The starting design was a 224-residue antibody Fv that sat against helices and neighbouring loops of polyhydroxyalkanoic acid synthase from Dyella monticola. All structures and shifts in binding were predicted by computation, and none was confirmed by measurement. Numbering ran sequentially along each chain, without an antibody scheme.

Target sequence: MPSIDIRRPHQLSSAEAHAVIDKVAARMREKFDVQTQWQNEALTFQRPGINGKIAINSDEIHVSAQLGMLLSPLKSMIEQEIRRKLDEHFG

Starting design: VH: EVKLLESGPGLVAPSESLSITCTISGFSFTDLVVSWIRQPPGKGLEWLGVIFFKEIKLFNSLFKSRLSITRDNSKSQVFLEMDSLQTDDTAMYYCAKLEEDPGMDYWGQGTSVTVSS VL: EIVMTQSPKFMSTSIGDRVNITCKATQNIEDYLTWYQQKPGQSPQALIFLASKRNTGVPARFTGSGSGTDFTLTINNVKSEDLADYFCLQMYSPEWTFGSGTKLEIK

A model of the two together, with the target as the first chain:
């Protein structure tokens, strides 16, 4: 199955990292119709055909997702949008 | 049972536009993901494009400049529009509802479009 | 674009024979390949999805194999109702592409 794996180094506080991820999550909900939920230091984003999370580690943001067959053609679009939103905040 | 039916003009003059409606009926609670495919007489299948949720669309690059795919979820309808038709656009046009498995699982019966002066 | 090269283009066979139809992809598509059957005057119908999984109602004499770039549809014990065109489709990456097709004739 196609997968997304993005690692972005950061030096943000926990509060700053949560705020950035909330903005990424809002964009993901808007564009890709996913449901999002915080669980500790990770935000999950899910819909039929997409199962992923954005984890805050001490020195990086780690985005991982698995795509089903139907939505696999959208891999590049989803990956690029996540990278774009992260780049806006991690410069 | 899920059923798809294409409805189109049959005959179109060269340089004019084509509009085909795919009506989907039957029991379903999922978002409609619909692909359009055509088959010129005696030839193979050509994928045209697909519409996903949230108006996300992908198109075959050979047709992208002439194609539009839209939908009306309240009527369970998807629309294909193609501009600037030429005689080699003569084909059977199909819509297919996509499922996670096995992909294009439900096909309409097709609608024949002939481009002739 | 991922090109799907399908062979043979035409095949004439007898009832009871075993038939192999191949598709080769220009790049790795994992197992995201579907085989379709199109009987005369009908819309295509999915036979095998994810390279090897039979669709509901498809007889066991139809089998799919392969992964990556090389894929085979095998029809064992060919029957008269197998007269059709057969196509592969990759759905790994847009643009989605069909193979050129194989016309199977029954002697």
């Amino acid at each position: 199955m196609p997968s997304i794996d993005i690692r972005r180094p950061h030096q943000l506080s926990s509060a700053e990292a949560h705020a950035v991820i909330d903005k990424v999550a809002a964009r993901m909900r808007e564009k890709f119709d996913v449901q999002t939920q915080w669980q500790n230091e990770a935000l999950t984003f899910q819909r039929p055909g997409i199962n992923g999370k954005i984890a805050i580690n001490s020195d990086e943001i780690h985005v991982s997702a698995q795509l089903g067959m139907l939505l696999s053609p959208l891999k590049s679009m989803i990956e690029q949008e996540i990278r774009r939103k992260l780049d806006e905040h991690f410069g | 049972e899920v059923k798809l039916l294409e409805s189109g003009p049959g005959l179109v003059a060269p340089s004019e536009s084509l509009s085909i409606t795919c009506t989907i009926s039957g029991f379903s609670f999922t978002d409609l993901v619909v692909s359009w495919i055509r088959q010129p007489p005696g030839k193979g299948l050509e994928w045209l494009g697909v519409i996903f949720f949230k108006e996300i669309k992908l198109f075959n690059s050979l047709f992208k400049s002439r194609l539009s795919i839209t939908r009306d979820n309240s009527k369970s309808q998807v629309f294909l529009e193609m501009d600037s038709l030429q005689t080699d656009d003569t084909a059977m046009y199909y819509c297919a509802k996509l499922e996670e498995d096995p992909g294009m699982d439900y096909w309409g019966q097709g609608t024949s479009v002939t481009v002739s002066s | 674009e991922i090109v799907m090269t399908q062979s043979p283009k035409f095949m004439s066979t007898s009832i009871g024979d075993r038939v192999n139809i191949t598709c080769k992809a220009t790049q790795n598509i994992e197992d995201y390949l579907t085989w379709y059957q199109q009987k005369p005057g009908q819309s295509p119908q999915a036979l095998i999805f994810l390279a090897s999984k039979r669709n509901t109602g498809v007889p066991a004499r139809f089998t799919g194999s392969g992964s990556g770039t090389d894929f085979t549809l095998t029809i064992n014990n060919v029957k008269s109702e197998d007269l059709a065109d057969y196509f592969c489709l990759q759905m790994y990456s847009p643009e989605w592409t069909f193979g050129s097709g194989t016309k199977l004739e029954i002697k």

The interface was largely hydrophobic. Heavy-chain Phe52, Phe53, Ile56 and Leu58 in CDR-H2 covered target Phe32, Leu71, Leu74 and Met77. Heavy-chain Val33 and Leu98 met target Leu70, and heavy-chain Glu100 hydrogen-bonded to the target backbone at Met69 and Leu70. The light chain lay against target Met69, Ser72, Pro73 and the N-terminus. Each design was made from, and compared with, the best one so far, termed the template.

Heavy-chain p.Phe53Arg + p.Leu58Phe was of interest because it impaired predicted binding. Arg53 formed a salt bridge with target Asp33 but gave up the ring's packing on target Phe32, Arg47 and Leu71, while Phe58 kept target Leu74 and added Met77. The charge pair may have been a poor exchange for aromatic packing, although neither change was tested alone.

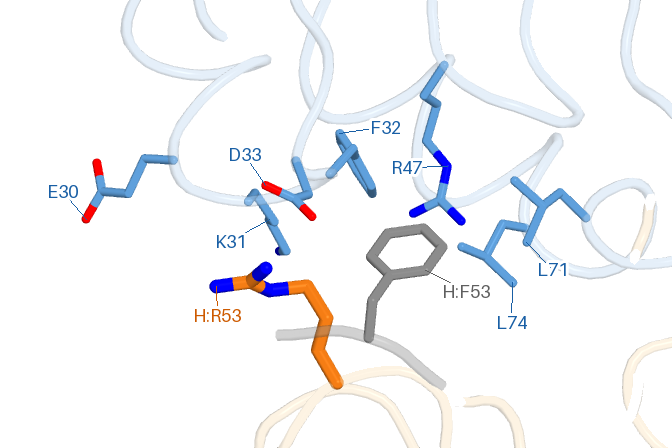
Heavy-chain p.Phe53Arg near target Phe32, Asp33, Arg47 and Leu71, with the old side chain gray, the new one orange and target residues blue. Only one of the repeated predictions is pictured each time, with dashes for its possible hydrogen bonds; only those that persist from model to model count as bonds in the text.

In the heavy-chain p.Asp31Asn + light-chain p.Tyr92Phe design, predicted recognition of the target about equalled that of the template. In CDR-H1, Asn31 removed a negative charge near target Asp33 and hydrogen-bonded to target Arg47. Light-chain position 92 lost its marginal contacts, and light-chain Glu30 its hydrogen bond to target Met1. Gains and losses may have cancelled, and the template was kept.

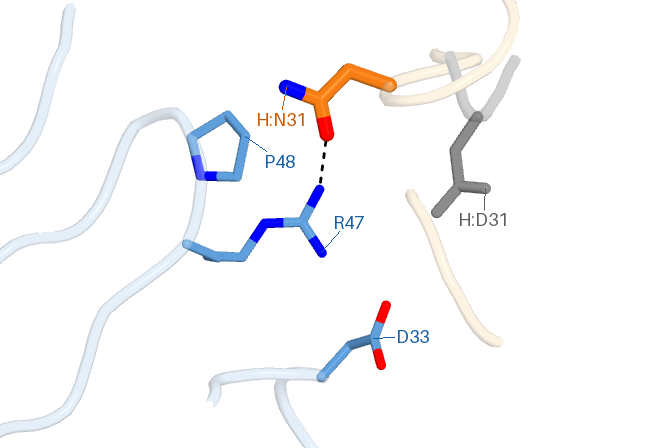
Heavy-chain p.Asp31Asn beside target Asp33, Arg47 and Pro48.

Heavy-chain p.Leu58Gly + light-chain p.Trp96Tyr weakened modelled binding. Tyr96 in CDR-L3 still rested on target Pro73, but Gly58 had no side chain to cover target Leu74. Neighbouring CDR-H2 contacts with target Leu71 and Asp33 also disappeared, suggesting that the loop sat less snugly.

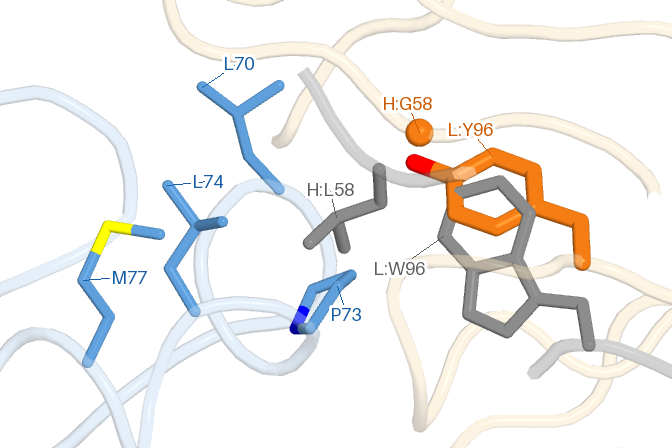
Heavy-chain p.Leu58Gly + light-chain p.Trp96Tyr with target Leu70, Pro73, Leu74 and Met77.

When heavy-chain p.Phe52Arg + p.Phe53Arg was computed against the template, the outcome was strongly negative for binding. The original rings had covered target Phe32, Leu71 and Leu74, a nonpolar surface presumably ill suited to adjacent positive charges. The complex could not be modelled reliably, so the new contacts were unknown.

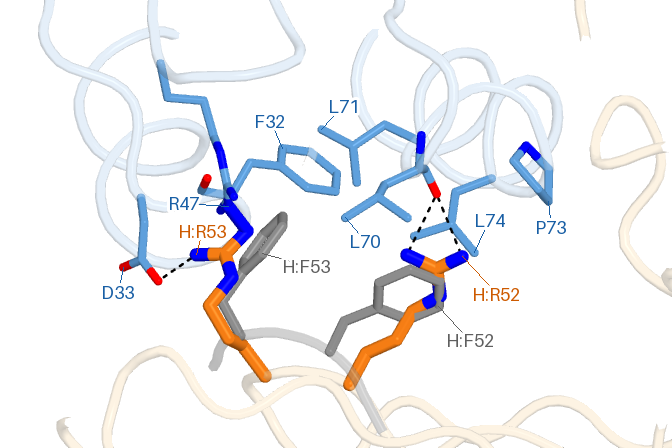
Heavy-chain p.Phe52Arg + p.Phe53Arg with target Phe32, Asp33, Leu71 and Leu74.

Applied to the template, heavy-chain p.Phe52Thr + light-chain p.Tyr92Asn was predicted to be detrimental to binding. Thr52 retained target Leu74 but lost Leu71, and heavy-chain Leu58 came away from target Leu74. Asn92 made no lasting contact. A new salt bridge from light-chain Glu30 to target Lys75 apparently did not make up for the reduced packing.

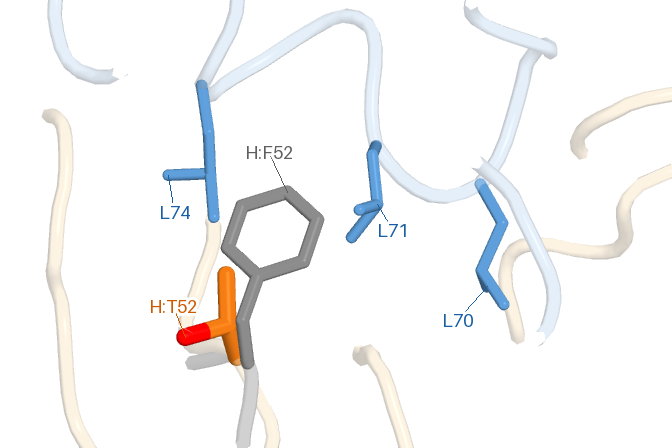
Heavy-chain p.Phe52Thr beside target Leu70, Leu71 and Leu74.

Predicted binding by the heavy-chain p.Ile56Ala + light-chain p.Trp96Val design resembled that of the template. Ala56 kept target Leu74 while releasing Phe32 and Met77, and Val96 took the place of tryptophan against target Pro73. Smaller nonpolar side chains thus seemed tolerable in this combination, which was not carried forward.

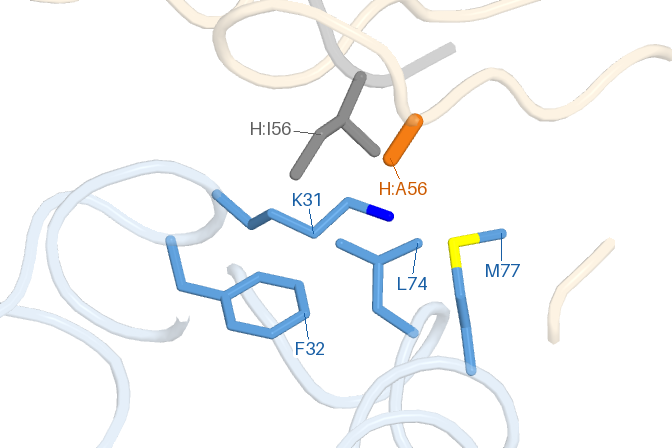
Heavy-chain p.Ile56Ala near target Lys31, Phe32, Leu74 and Met77.

Heavy-chain p.Phe52Leu merited attention because it impaired computed binding. Like threonine, leucine reached target Leu74 but not Leu71. Since this change was made alone, it suggested that hydrophobicity was insufficient here and that the reach of an aromatic ring mattered.

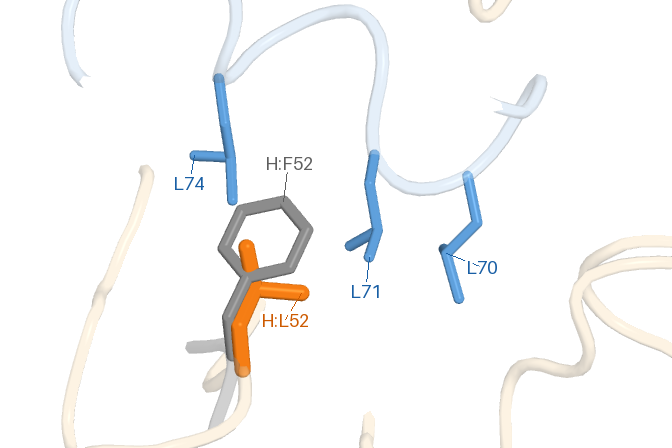
Heavy-chain p.Phe52Leu beside target Leu70, Leu71 and Leu74.

In the heavy-chain p.Phe53Asp + light-chain p.Tyr92Trp design, modelled recognition was far poorer than in the template. Asp53 lost the ring's packing and only grazed target Asp33, whose like charge would be expected to repel it. Trp92 reached target Pro2, evidently without rescuing the design.

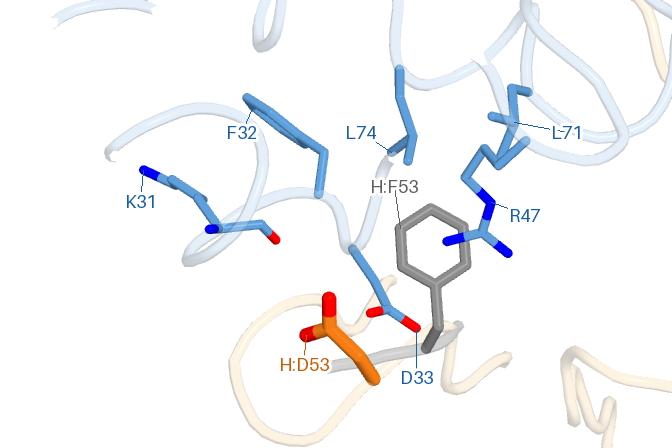
Heavy-chain p.Phe53Asp near target Phe32, Asp33, Arg47 and Leu71.

Heavy-chain p.Glu55Asp strengthened predicted binding, and this design became the template. The change shortened a CDR-H2 side chain while preserving its charge, and neither residue held a stable target contact. Elsewhere, heavy-chain Glu100 gained packing on target Gly49, and heavy-chain Ile56 lost target Leu74. These contacts did not clearly explain the gain.

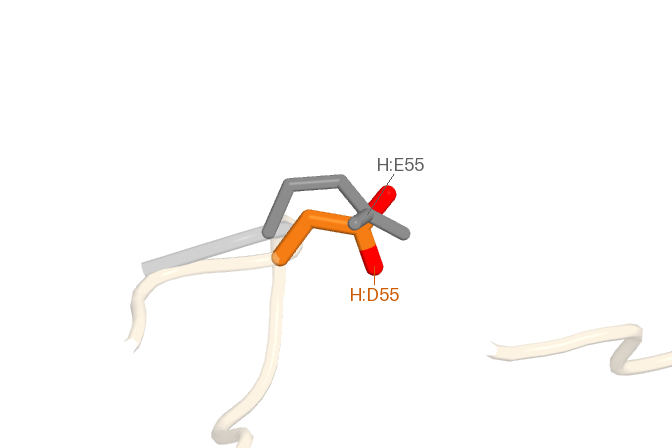
Heavy-chain p.Glu55Asp, with no target residue near enough to be drawn.

For heavy-chain p.Lys54Ile + p.Gly103Tyr, the computed effect on binding was strongly negative relative to the new template. Lys54 had lain against target Asp33, whereas Gly103 in CDR-H3 had no persistent contact. Losing a positive charge near that aspartate or crowding CDR-H3 could have been responsible, but no dependable model of the complex was obtained.

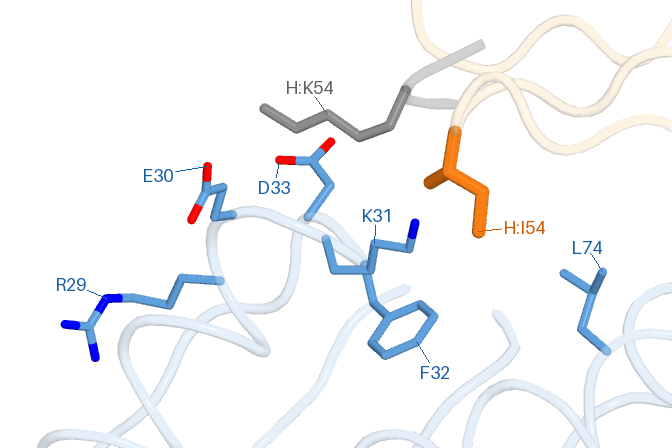
Heavy-chain p.Lys54Ile near target Glu30, Lys31, Phe32 and Asp33.

Introduced into the template, light-chain p.Leu33Met was predicted to be neutral for binding. Both side chains at this CDR-L1 position only brushed target Met69, consistent with a conservative exchange at the margin of the interface. The change was not retained.

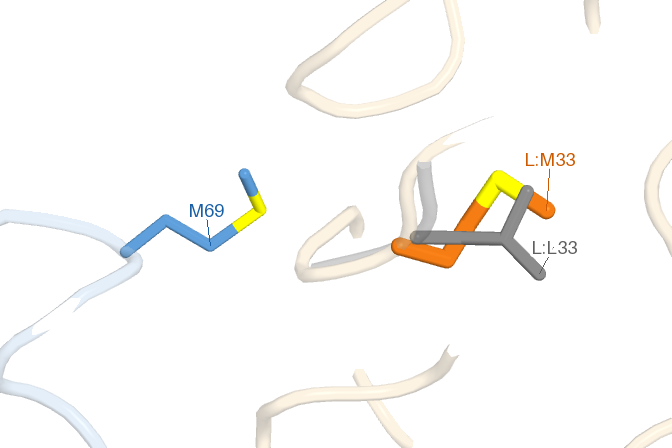
Light-chain p.Leu33Met with target Met69.

Modelled binding by the heavy-chain p.Leu98Phe + light-chain p.Pro94Ser design surpassed that of the template, and both changes were carried forward. Phe98 in CDR-H3 packed against target Leu70 as leucine had, while Ser94 in CDR-L3, like proline, scarcely met target Pro73. Heavy-chain Ile56 regained target Leu74. Fuller coverage by the ring or a more pliable CDR-L3 might have helped, but the contributions were not separated.

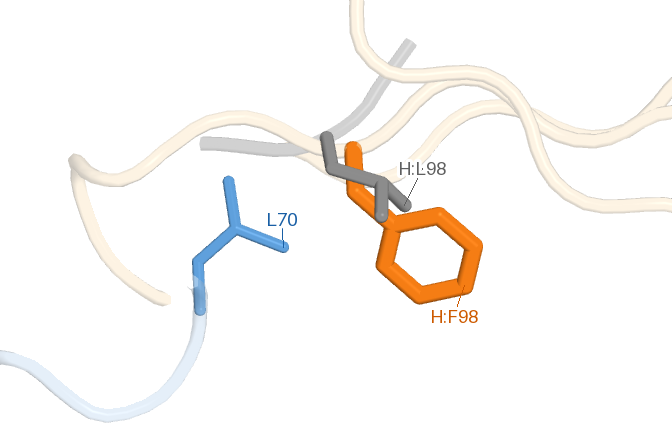
Heavy-chain p.Leu98Phe beside target Leu70.

Heavy-chain p.Phe53Ala + p.Ile56Phe was informative because it greatly impaired predicted binding. Ala53 no longer reached target Phe32, Arg47 or Leu71. Phe56 kept target Met77 and gained Lys31 but lost Phe32 and Leu74. A ring at heavy-chain position 56 therefore did not appear to replace the one removed from position 53.

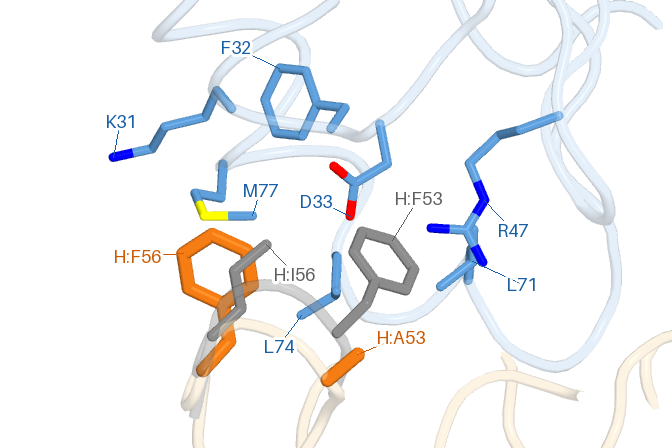
Heavy-chain p.Phe53Ala + p.Ile56Phe with target Lys31, Phe32, Arg47, Leu71 and Met77.

In the heavy-chain p.Phe53Gly + light-chain p.Tyr92Asn design, computed recognition was much poorer than in the template. Gly53 forfeited the packing on target Phe32, Arg47 and Leu71, whereas Asn92, like tyrosine, just skimmed target Ser72 and Pro73. The missing heavy-chain ring was the likelier cause, in line with the other replacements at that position.

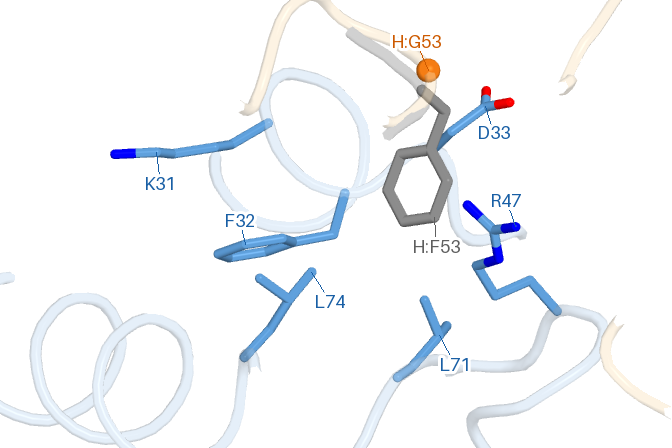
Heavy-chain p.Phe53Gly near target Phe32, Asp33, Arg47 and Leu71.

Heavy-chain p.Phe52Tyr + light-chain p.Tyr32Ile strengthened modelled binding, and both changes entered the template. Tyr52 preserved packing on target Leu71 and Leu74, extended it to Leu70 and hydrogen-bonded to that residue's backbone. In CDR-L1, Ile32 kept target Met69 and traded contact with Ser72 and a hydrogen bond to the Leu67 backbone for packing on Met1 and Pro2. Heavy-chain Glu100 also gained a hydrogen bond to the backbone of target Leu71. Adding a hydroxyl while keeping the ring plausibly helped, as may closer contact with the target's N-terminus, but neither change was isolated.

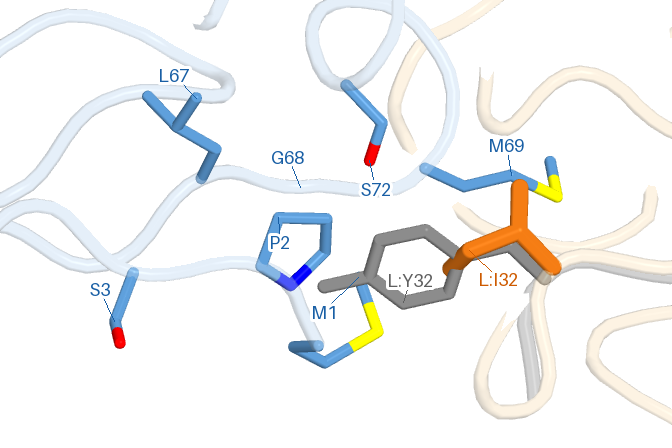
Light-chain p.Tyr32Ile with target Met1, Pro2, Leu67, Met69 and Ser72.

Computed against this template, heavy-chain p.Ile56Gly was negative for binding. Isoleucine had spanned target Phe32, Leu74 and Met77, whereas glycine kept only a faint contact with Met77. Heavy-chain Phe98 also lost target Leu70, and heavy-chain Glu100 its bond to target Leu71. Since alanine had been tolerated in an earlier pairing, the position may have needed at least a small nonpolar side chain or a less flexible backbone.

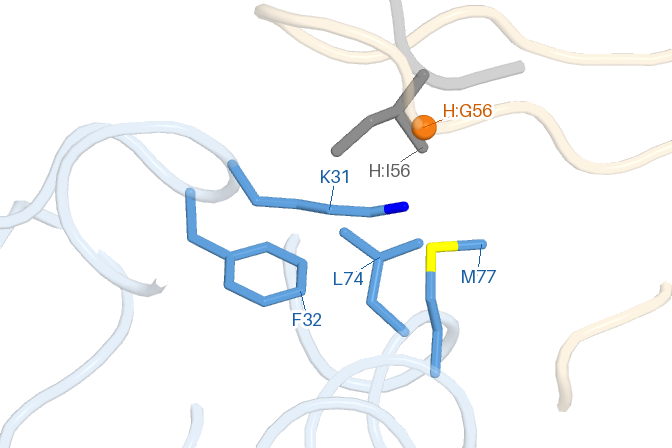
Heavy-chain p.Ile56Gly near target Lys31, Phe32, Leu74 and Met77.

Applied to the same template, light-chain p.Thr34Tyr + p.Ser93His was predicted to be neutral for binding. Tyr34 in CDR-L1 settled against target Met69, which threonine had hardly reached, while position 93 in CDR-L3 remained at the fringe of target Pro73. The added packing may have been offset by loss of the heavy-chain Phe98 contact with target Leu70 and the heavy-chain Glu100 bond to target Leu71. Neither change was kept.

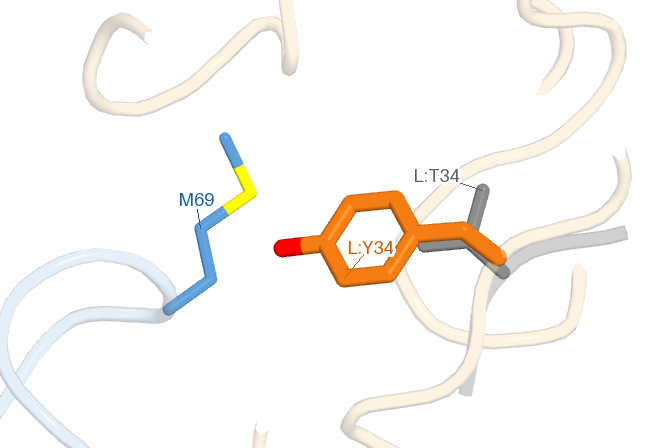
Light-chain p.Thr34Tyr beside target Met69.

The best design overall carried heavy-chain p.Phe52Tyr + p.Glu55Asp + p.Leu98Phe and light-chain p.Tyr32Ile + p.Pro94Ser. It was predicted to bind far better than the starting design, and its interface was modelled with confidence.

Final design: VH: EVKLLESGPGLVAPSESLSITCTISGFSFTDLVVSWIRQPPGKGLEWLGVIYFKDIKLFNSLFKSRLSITRDNSKSQVFLEMDSLQTDDTAMYYCAKFEEDPGMDYWGQGTSVTVSS VL: EIVMTQSPKFMSTSIGDRVNITCKATQNIEDILTWYQQKPGQSPQALIFLASKRNTGVPARFTGSGSGTDFTLTINNVKSEDLADYFCLQMYSSEWTFGSGTKLEIK

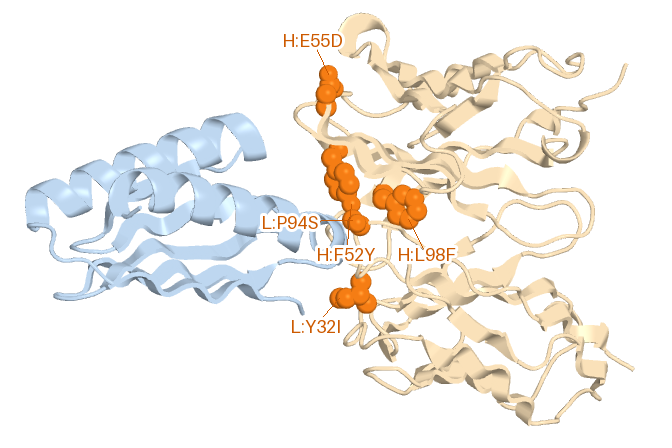
The final complex, with the target pale blue, the binder pale orange and side chains that differ from the start as orange spheres.

Taken together, the predictions favored aromatic coverage of the patch formed by target Phe32, Leu70, Leu71 and Leu74, with tyrosine or phenylalanine at heavy-chain position 52 and phenylalanine at 53. Nonpolar side chains at heavy-chain positions 56, 58 and 98 completed that surface, and heavy-chain Glu100, never varied, engaged the target backbone from Met69 to Leu71. Hydrophobic light-chain residues, including Ile32 and Trp96, covered the target's N-terminus, Met69 and Pro73, with some apparent latitude in size at light-chain position 96. Aspartate was preferred to glutamate at heavy-chain position 55 for reasons that remained unclear. The predictions disfavored charged or smaller nonaromatic residues at heavy-chain positions 52 and 53, glycine at 56 or 58, and heavy-chain p.Lys54Ile + p.Gly103Tyr, although much of this evidence came from paired changes.